Substitutions in a minibinder designed against ribosomal protein uS8

The target is small ribosomal subunit protein uS8 from Candidatus Woesebacteria.

Target sequence: MSYSNYHIGDTLIRIKNACLAGYDEVKVTNTKSVRSVLDVLKREGFVESVSGVKNEIEVKLKRKKGSLGINDIILVSTPGRRIYIANSDVKSRHGIATLILSTPKGMKSGREAIKLGLGGELIAEVT

Starting sequence of the 89-residue minibinder: SPLPVNPEPLIKFAEREPPDLQAMKEGVGYLKFKAKEFNEEERKIFIKELKKAIKEAKKVGKRKGVENDPLFKEVIKEAEELLKELEAQ

All structures and binding outcomes described here are predictions from computed models of the complex, not measurements.

The first candidate changes binder Tyr30 to Phe and Ile45 to Glu. Tyr30, in helix 2, rests against target Tyr84 and Glu121 and hydrogen-bonds to the latter, while Ile45, in helix 3, has no lasting contact with the target. The candidate ranks better than the starting design and becomes the parent sequence, the basis for further substitutions and comparisons. Phe30 gives up the hydrogen bond but contacts target Pro104 and Gly120 as well as Tyr84 and Glu121. A ring without a hydroxyl may fit this pocket more closely, although a contribution from Glu45, which stays off the interface, cannot be excluded.

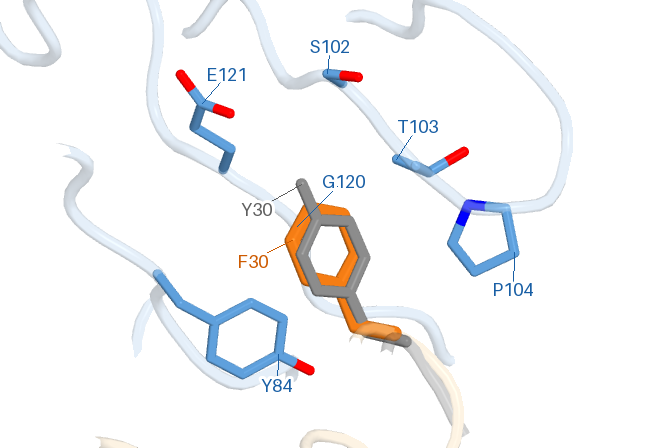
Tyr30 to Phe near target Tyr84, Pro104, Gly120 and Glu121, with the old side chain gray, the new one orange and target residues blue. Throughout, dashed lines are the polar contacts of just the one model drawn; the text goes by what most predictions agree on, which may be fewer bonds.

The second candidate combines Lys12 to Asn with Arg16 to Tyr. Lys12, in helix 1, hydrogen-bonds to the backbone of target Tyr84, and Arg16, in the following loop, forms a salt bridge with target Asp89. The pair ranks far worse than the parent sequence, and no reliable binding arrangement emerges. Asn is probably too short to replace Lys, and Tyr has no positive charge to offer Asp89, but the two effects cannot be separated.

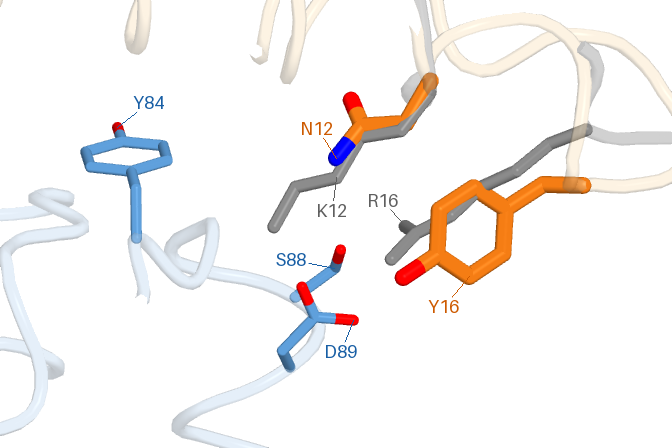
Arg16 to Tyr and Lys12 to Asn, superposed on the parent's pose, with target Tyr84, Ser88 and Asp89.

Lys36 to Glu reverses the charge of a helix 2 residue that makes no persistent target contact. The ranking is essentially unchanged, and the parent sequence is retained. Glu36 likewise stays clear of the target, which probably explains the tolerance.

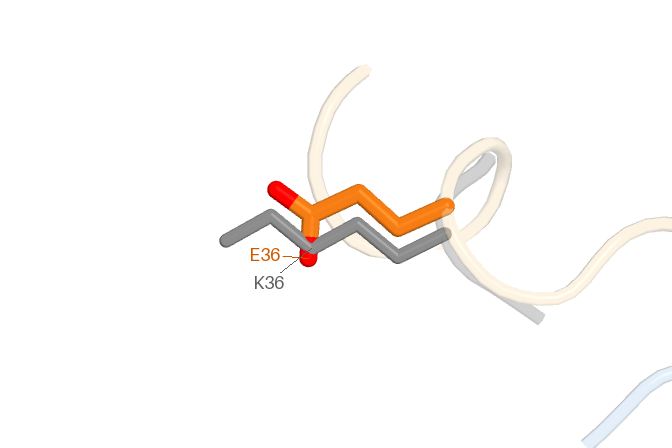
Lys36 to Glu, with no target residue near enough to draw.

Another candidate carries Leu3 to Phe and Lys12 to Glu. Leu3, in the N-terminal loop, only grazes target Arg82, while Lys12 bonds to the target's Tyr84 backbone. This combination underperforms in silico by a wide margin and is set aside. Neither new residue maintains a target contact. Glu cannot donate a hydrogen bond to a backbone carbonyl as Lys can, which may account for the loss, though Phe3 could share in it.

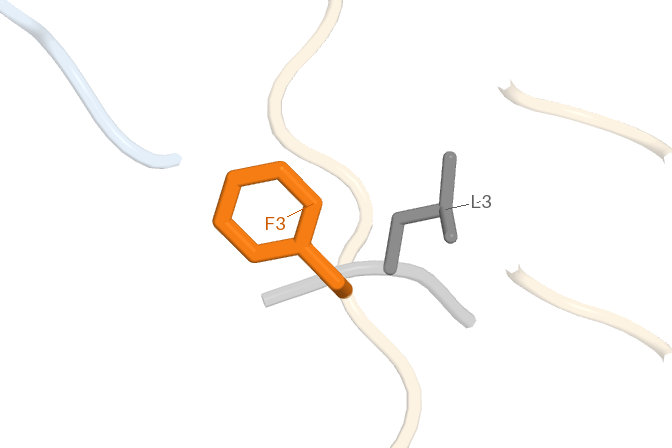
Leu3 to Phe, with no target residue within drawing distance.

Pro9 to Ser is paired with Gly27 to Phe. Pro9, in helix 1, lies against target Tyr84, which Gly27, in helix 2, scarcely reaches. The pair is predicted to stabilize the complex, and both substitutions enter the parent sequence. Ser9 loses steady contact with the target, while Phe27 now sits against Tyr84. A large aromatic side chain plausibly covers the tyrosine better than the proline does, and replacing glycine may also steady the helix, but neither substitution is tested alone.

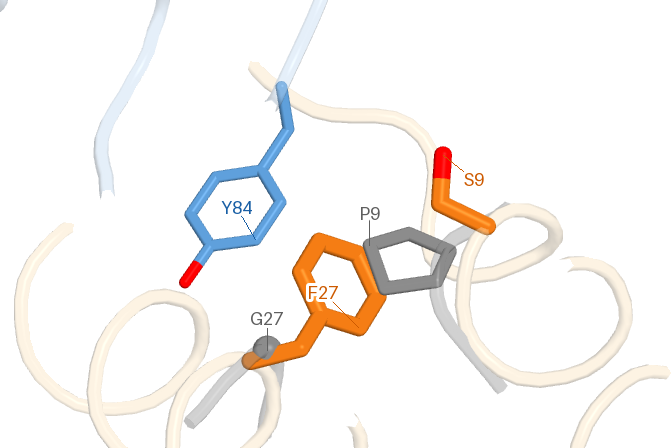
Gly27 to Phe and Pro9 to Ser beside target Tyr84.

Phe33 to Lys alters a helix 2 residue whose ring lies across target Thr103 and Pro104. It is expected to reduce affinity sharply and is not adopted. Lys33 keeps the Pro104 contact but loses Thr103, and a new backbone hydrogen bond between binder Pro4 and target Arg82 does not compensate. A flexible, charged chain seems a poor replacement for a flat nonpolar face over this target loop.

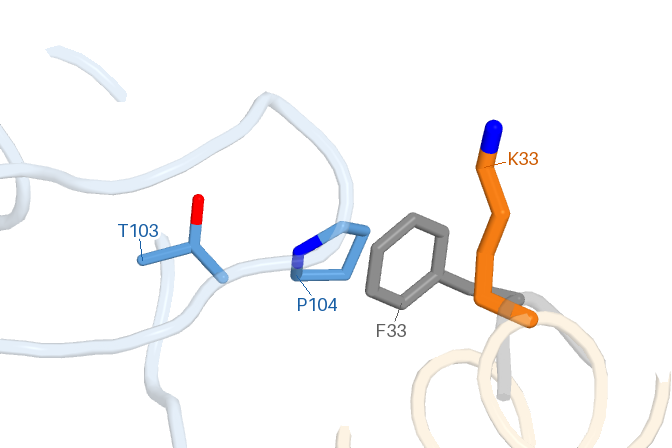
Phe33 to Lys beside target Thr103 and Pro104.

The next candidate makes two conservative substitutions, Arg16 to Lys and Glu26 to Asp. Arg16 pairs with target Asp89, and Glu26, in helix 2, hydrogen-bonds to the backbone of target Asn87. The result ranks far worse, leaving the parent sequence in place. Lys16 preserves the salt bridge, whereas Asp26 loses the backbone bond and merely brushes target Tyr84. Asp is one methylene shorter than Glu, so insufficient reach is a likely cause, although Lys may also be a poorer partner than Arg.

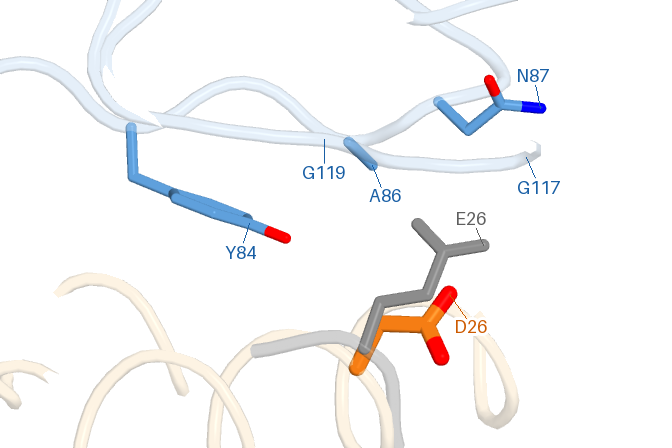
Glu26 to Asp near target Tyr84, Ala86 and Asn87.

Phe33 to Met places a flexible nonpolar side chain where the ring meets target Thr103 and Pro104. A large destabilization of the complex is predicted, and Phe33 stays. Like Lys, Met contacts Pro104 but not Thr103, and binder Phe30 also loses its contact with target Gly120. Because charged and uncharged chains both fare badly here, the site appears to need the breadth and rigidity of the ring, beyond simple hydrophobicity.

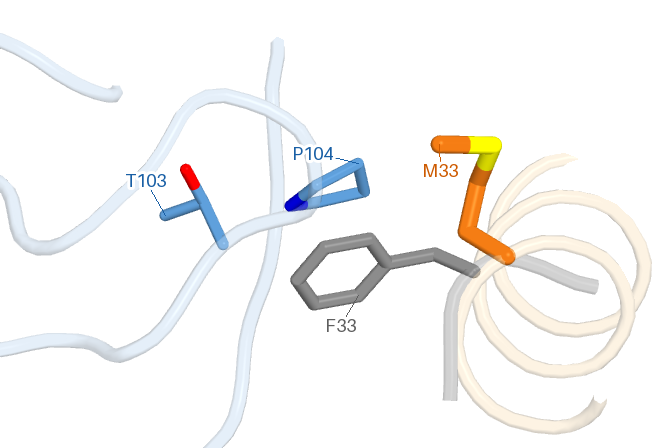
Phe33 to Met beside target Thr103 and Pro104.

Phe13 to Met is combined with Asp20 to Pro. Phe13, in helix 1, nestles against target Tyr84 and Ala86, and Asp20, in the loop before helix 2, lightly contacts target Ser88. The candidate strongly underperforms in silico and is dropped. Met13 only skims Tyr84, and Pro20 has no stable partner. The binder shifts, bringing its first three residues against target Asp89, Ile85 and Tyr84 while losing the Lys12 hydrogen bond and the Arg16 salt bridge. Either removal of the ring or stiffening of the loop could be responsible.

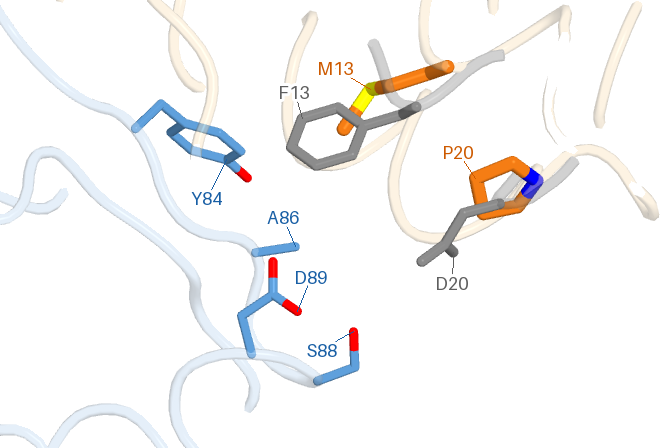
Phe13 to Met and Asp20 to Pro with target Tyr84, Ala86, Ser88 and Asp89.

Leu3 to Glu and Asp20 to Thr replace residues with marginal contacts to target Arg82 and Ser88, respectively. This candidate ranks about level with the parent sequence and is not carried forward. Thr20 stays off the target, and the binder moves so that Glu3 and Val5 form backbone-to-backbone hydrogen bonds with target Tyr84 and Arg82. Binder Ser1 and Pro2 also meet target Asp89 and Arg93. These gains may offset the loss of the Lys12 hydrogen bond, which appears dispensable in this arrangement.

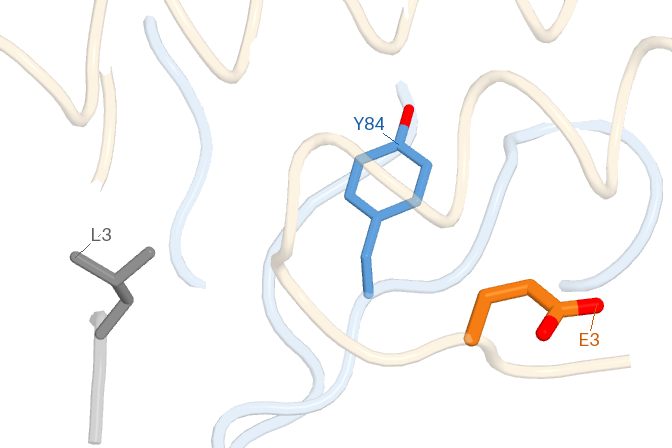
Leu3 to Glu beside target Tyr84, with the parent superposed on the new pose.

Glu26 to Tyr and Phe27 to Tyr alter neighbors in helix 2, one bonded to the backbone of target Asn87 and the other resting on target Tyr84. Together they rank far worse and are discarded. The binder cannot be placed with confidence, so the new contacts are unknown. Loss of the carboxylate at position 26 or burial of a hydroxyl at position 27 could each be costly.

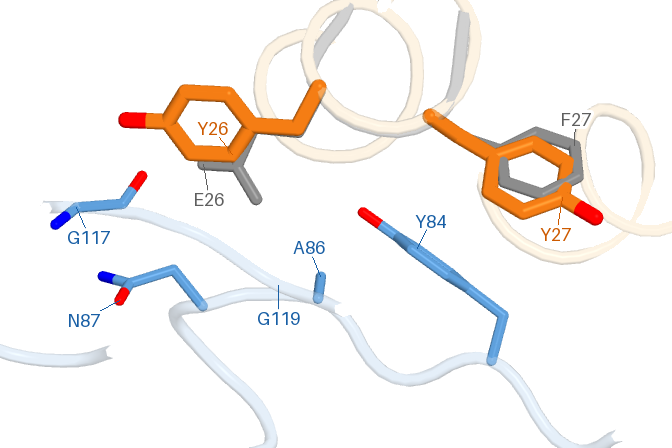
Glu26 to Tyr and Phe27 to Tyr, overlaid on the parent's pose, near target Tyr84, Ala86 and Asn87.

Lys12 to Val and Glu26 to Leu replace the side chains that hydrogen-bond to the target backbone at Tyr84 and Asn87. A large reduction in affinity is expected, and the parent sequence stands. The model again yields no dependable placement. Neither aliphatic side chain can form a hydrogen bond, so polar backbone groups on the target may be left without partners.

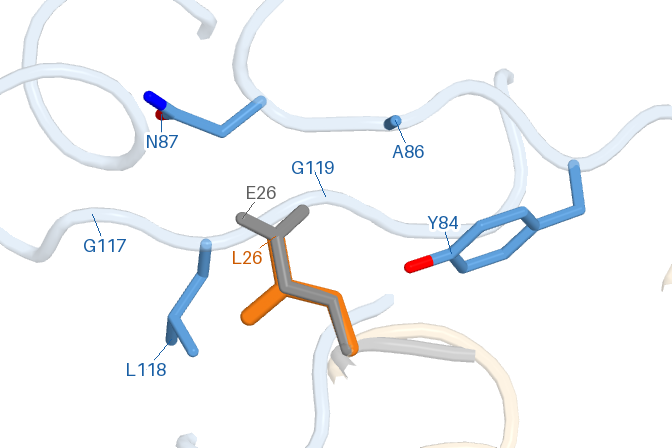
Glu26 to Leu, overlaid on the parent's pose, near target Tyr84, Ala86 and Asn87.

Ala23 to Leu enlarges a helix 2 residue that just reaches target Ala86. The substitution is predicted to destabilize the complex severely and is not kept. Leu23 makes only glancing contact with target Tyr84 and Ala86. The binder shifts and gains backbone hydrogen bonds through its N-terminus, but loses the Lys12 bond, the Arg16 salt bridge and the contact of Phe13 with Ala86. The space probably accommodates only a small side chain.

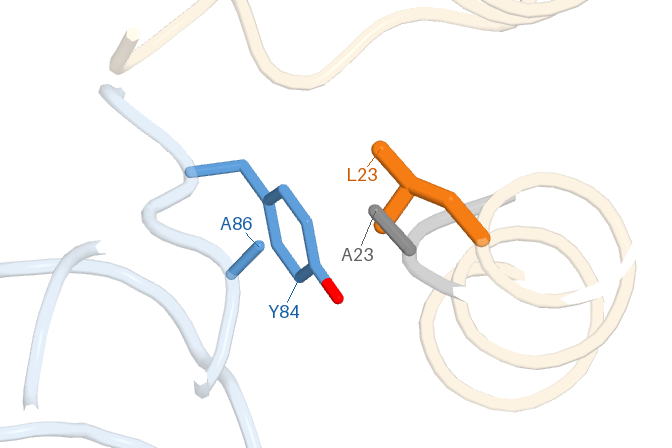
Ala23 to Leu beside target Tyr84 and Ala86.

Pro4 to Gln accompanies Phe30 to Asn. Pro4, in the N-terminal loop, brushes target Arg82 and Glu121, while Phe30 fits against target Tyr84, Pro104 and Gly120. The candidate ranks far worse, so neither substitution is retained. Gln4 still grazes Arg82, and Asn30 keeps only Tyr84. Binder Phe33 loses target Thr103, while binder Lys34 gains a salt bridge with target Glu121. The small, polar Asn probably leaves the pocket underfilled, though Gln4 may contribute.

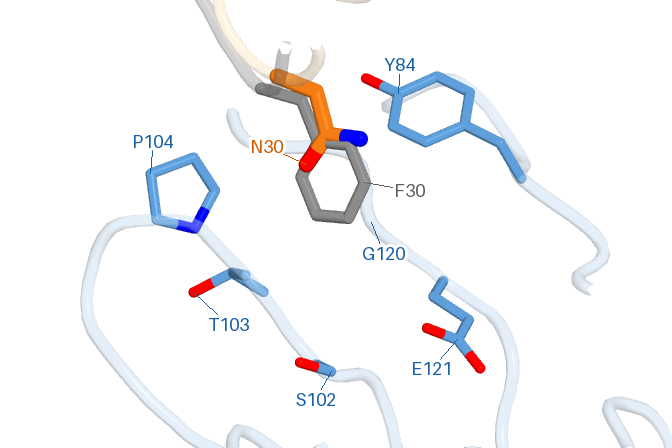
Phe30 to Asn among target Tyr84, Pro104, Gly120 and Glu121.

Leu31 to Met changes a helix 2 residue that has no sustained contact with the target. It outperforms the parent sequence in silico and is carried forward. Met31 does not engage the target either, so the contacts do not explain the gain. An indirect effect on the binder's own helix packing is possible.

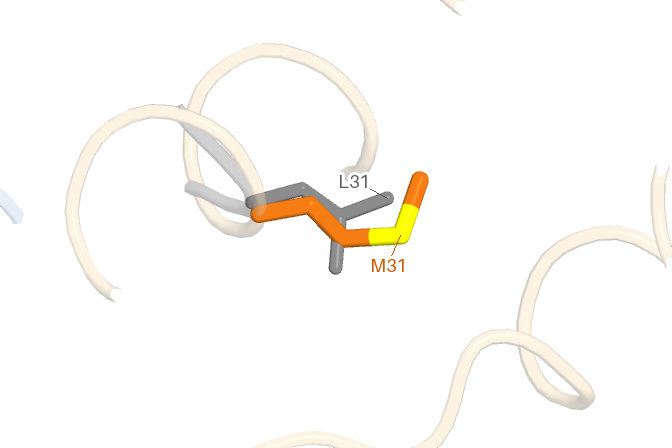
Leu31 to Met, with no target residue close enough to show.

Arg16 to Glu is tested with Glu26 to Asp, changing the partners of target Asp89 and the Asn87 backbone. The candidate ranks worse and is not adopted. Glu16 puts a negative charge near Asp89, and Asp26 again only brushes target Tyr84. Binder Phe30 loses target Gly120 and Glu121, while binder Pro2 gains target Pro79. Repulsion and shorter reach are plausible causes, but the contacts do not explain why the penalty is milder than with Lys16 and Asp26 in an earlier parent sequence.

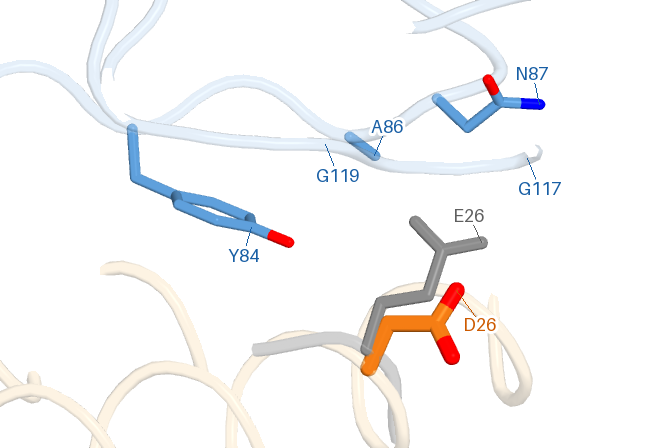
Glu26 to Asp with target Tyr84, Ala86, Asn87, Gly117 and Gly119.

Glu26 to Asp is also paired with Phe27 to Arg, affecting the bond to target Asn87 and the ring against target Tyr84. This pair is expected to reduce affinity greatly, and the parent sequence is unchanged. No trustworthy docking results. A charged side chain beside Tyr84 may compound the effect of shortening residue 26.

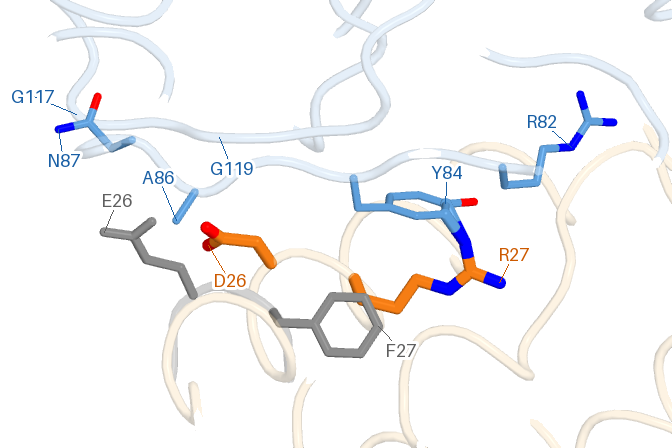
Glu26 to Asp and Phe27 to Arg near target Arg82, Tyr84 and Asn87.

Ala23 to Leu and Glu26 to Asp together replace the small residue beside target Ala86 and the partner of the Asn87 backbone. The candidate underperforms heavily in silico and is set aside. Its position on the target is uncertain. Leu23 alone is strongly unfavorable in an earlier parent sequence, so the share due to Asp26 cannot be judged.

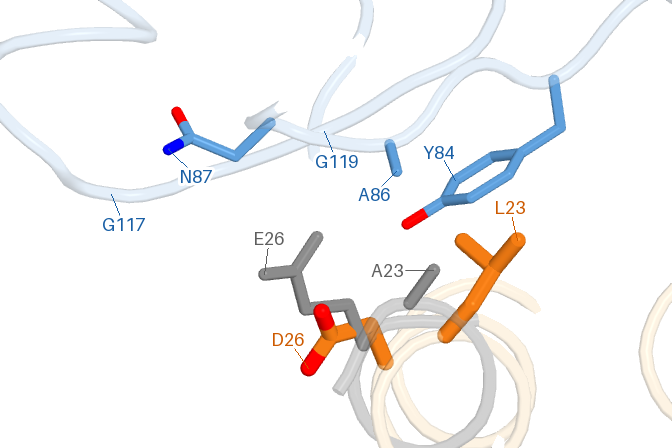
Glu26 to Asp and Ala23 to Leu near target Tyr84, Ala86 and Asn87.

The best design overall carries Pro9 to Ser, Gly27 to Phe, Tyr30 to Phe, Leu31 to Met and Ile45 to Glu. It ranks far better than the starting design, and its interface is predicted with confidence.

Final sequence: SPLPVNPESLIKFAEREPPDLQAMKEFVGFMKFKAKEFNEEERKEFIKELKKAIKEAKKVGKRKGVENDPLFKEVIKEAEELLKELEAQ

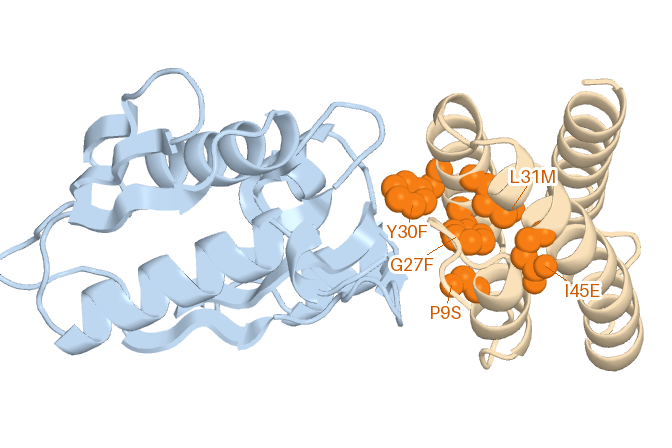
The final complex, with the target pale blue, the binder pale orange and side chains that differ from the start as orange spheres.

For this target, the predictions favor aromatic packing around Tyr84 and the Thr103–Pro104 loop. Binder Phe13, Phe27 and Phe30 surround Tyr84, with Phe13 extending to target Ala86 and Phe30 to target Pro104, Gly120 and Glu121. Phe33 covers Thr103 and Pro104, and single substitutions give the clearest support for keeping this ring.

The favored polar partners are long side chains: binder Lys12 for the target's Tyr84 backbone, Glu26 for its Asn87 backbone and Arg16 for Asp89. Their individual importance is less certain because they are only varied in pairs of substitutions. Binder Asp20 also hydrogen-bonds to target Ser88 in the final model, although a candidate with Thr there ranks about the same as its parent.

The predictions disfavor bulk at binder position 23, flexible or small polar replacements for the interface rings, and a negative charge facing target Asp89. Every candidate that shortens or otherwise replaces Glu26 also ranks worse, so that residue is best preserved.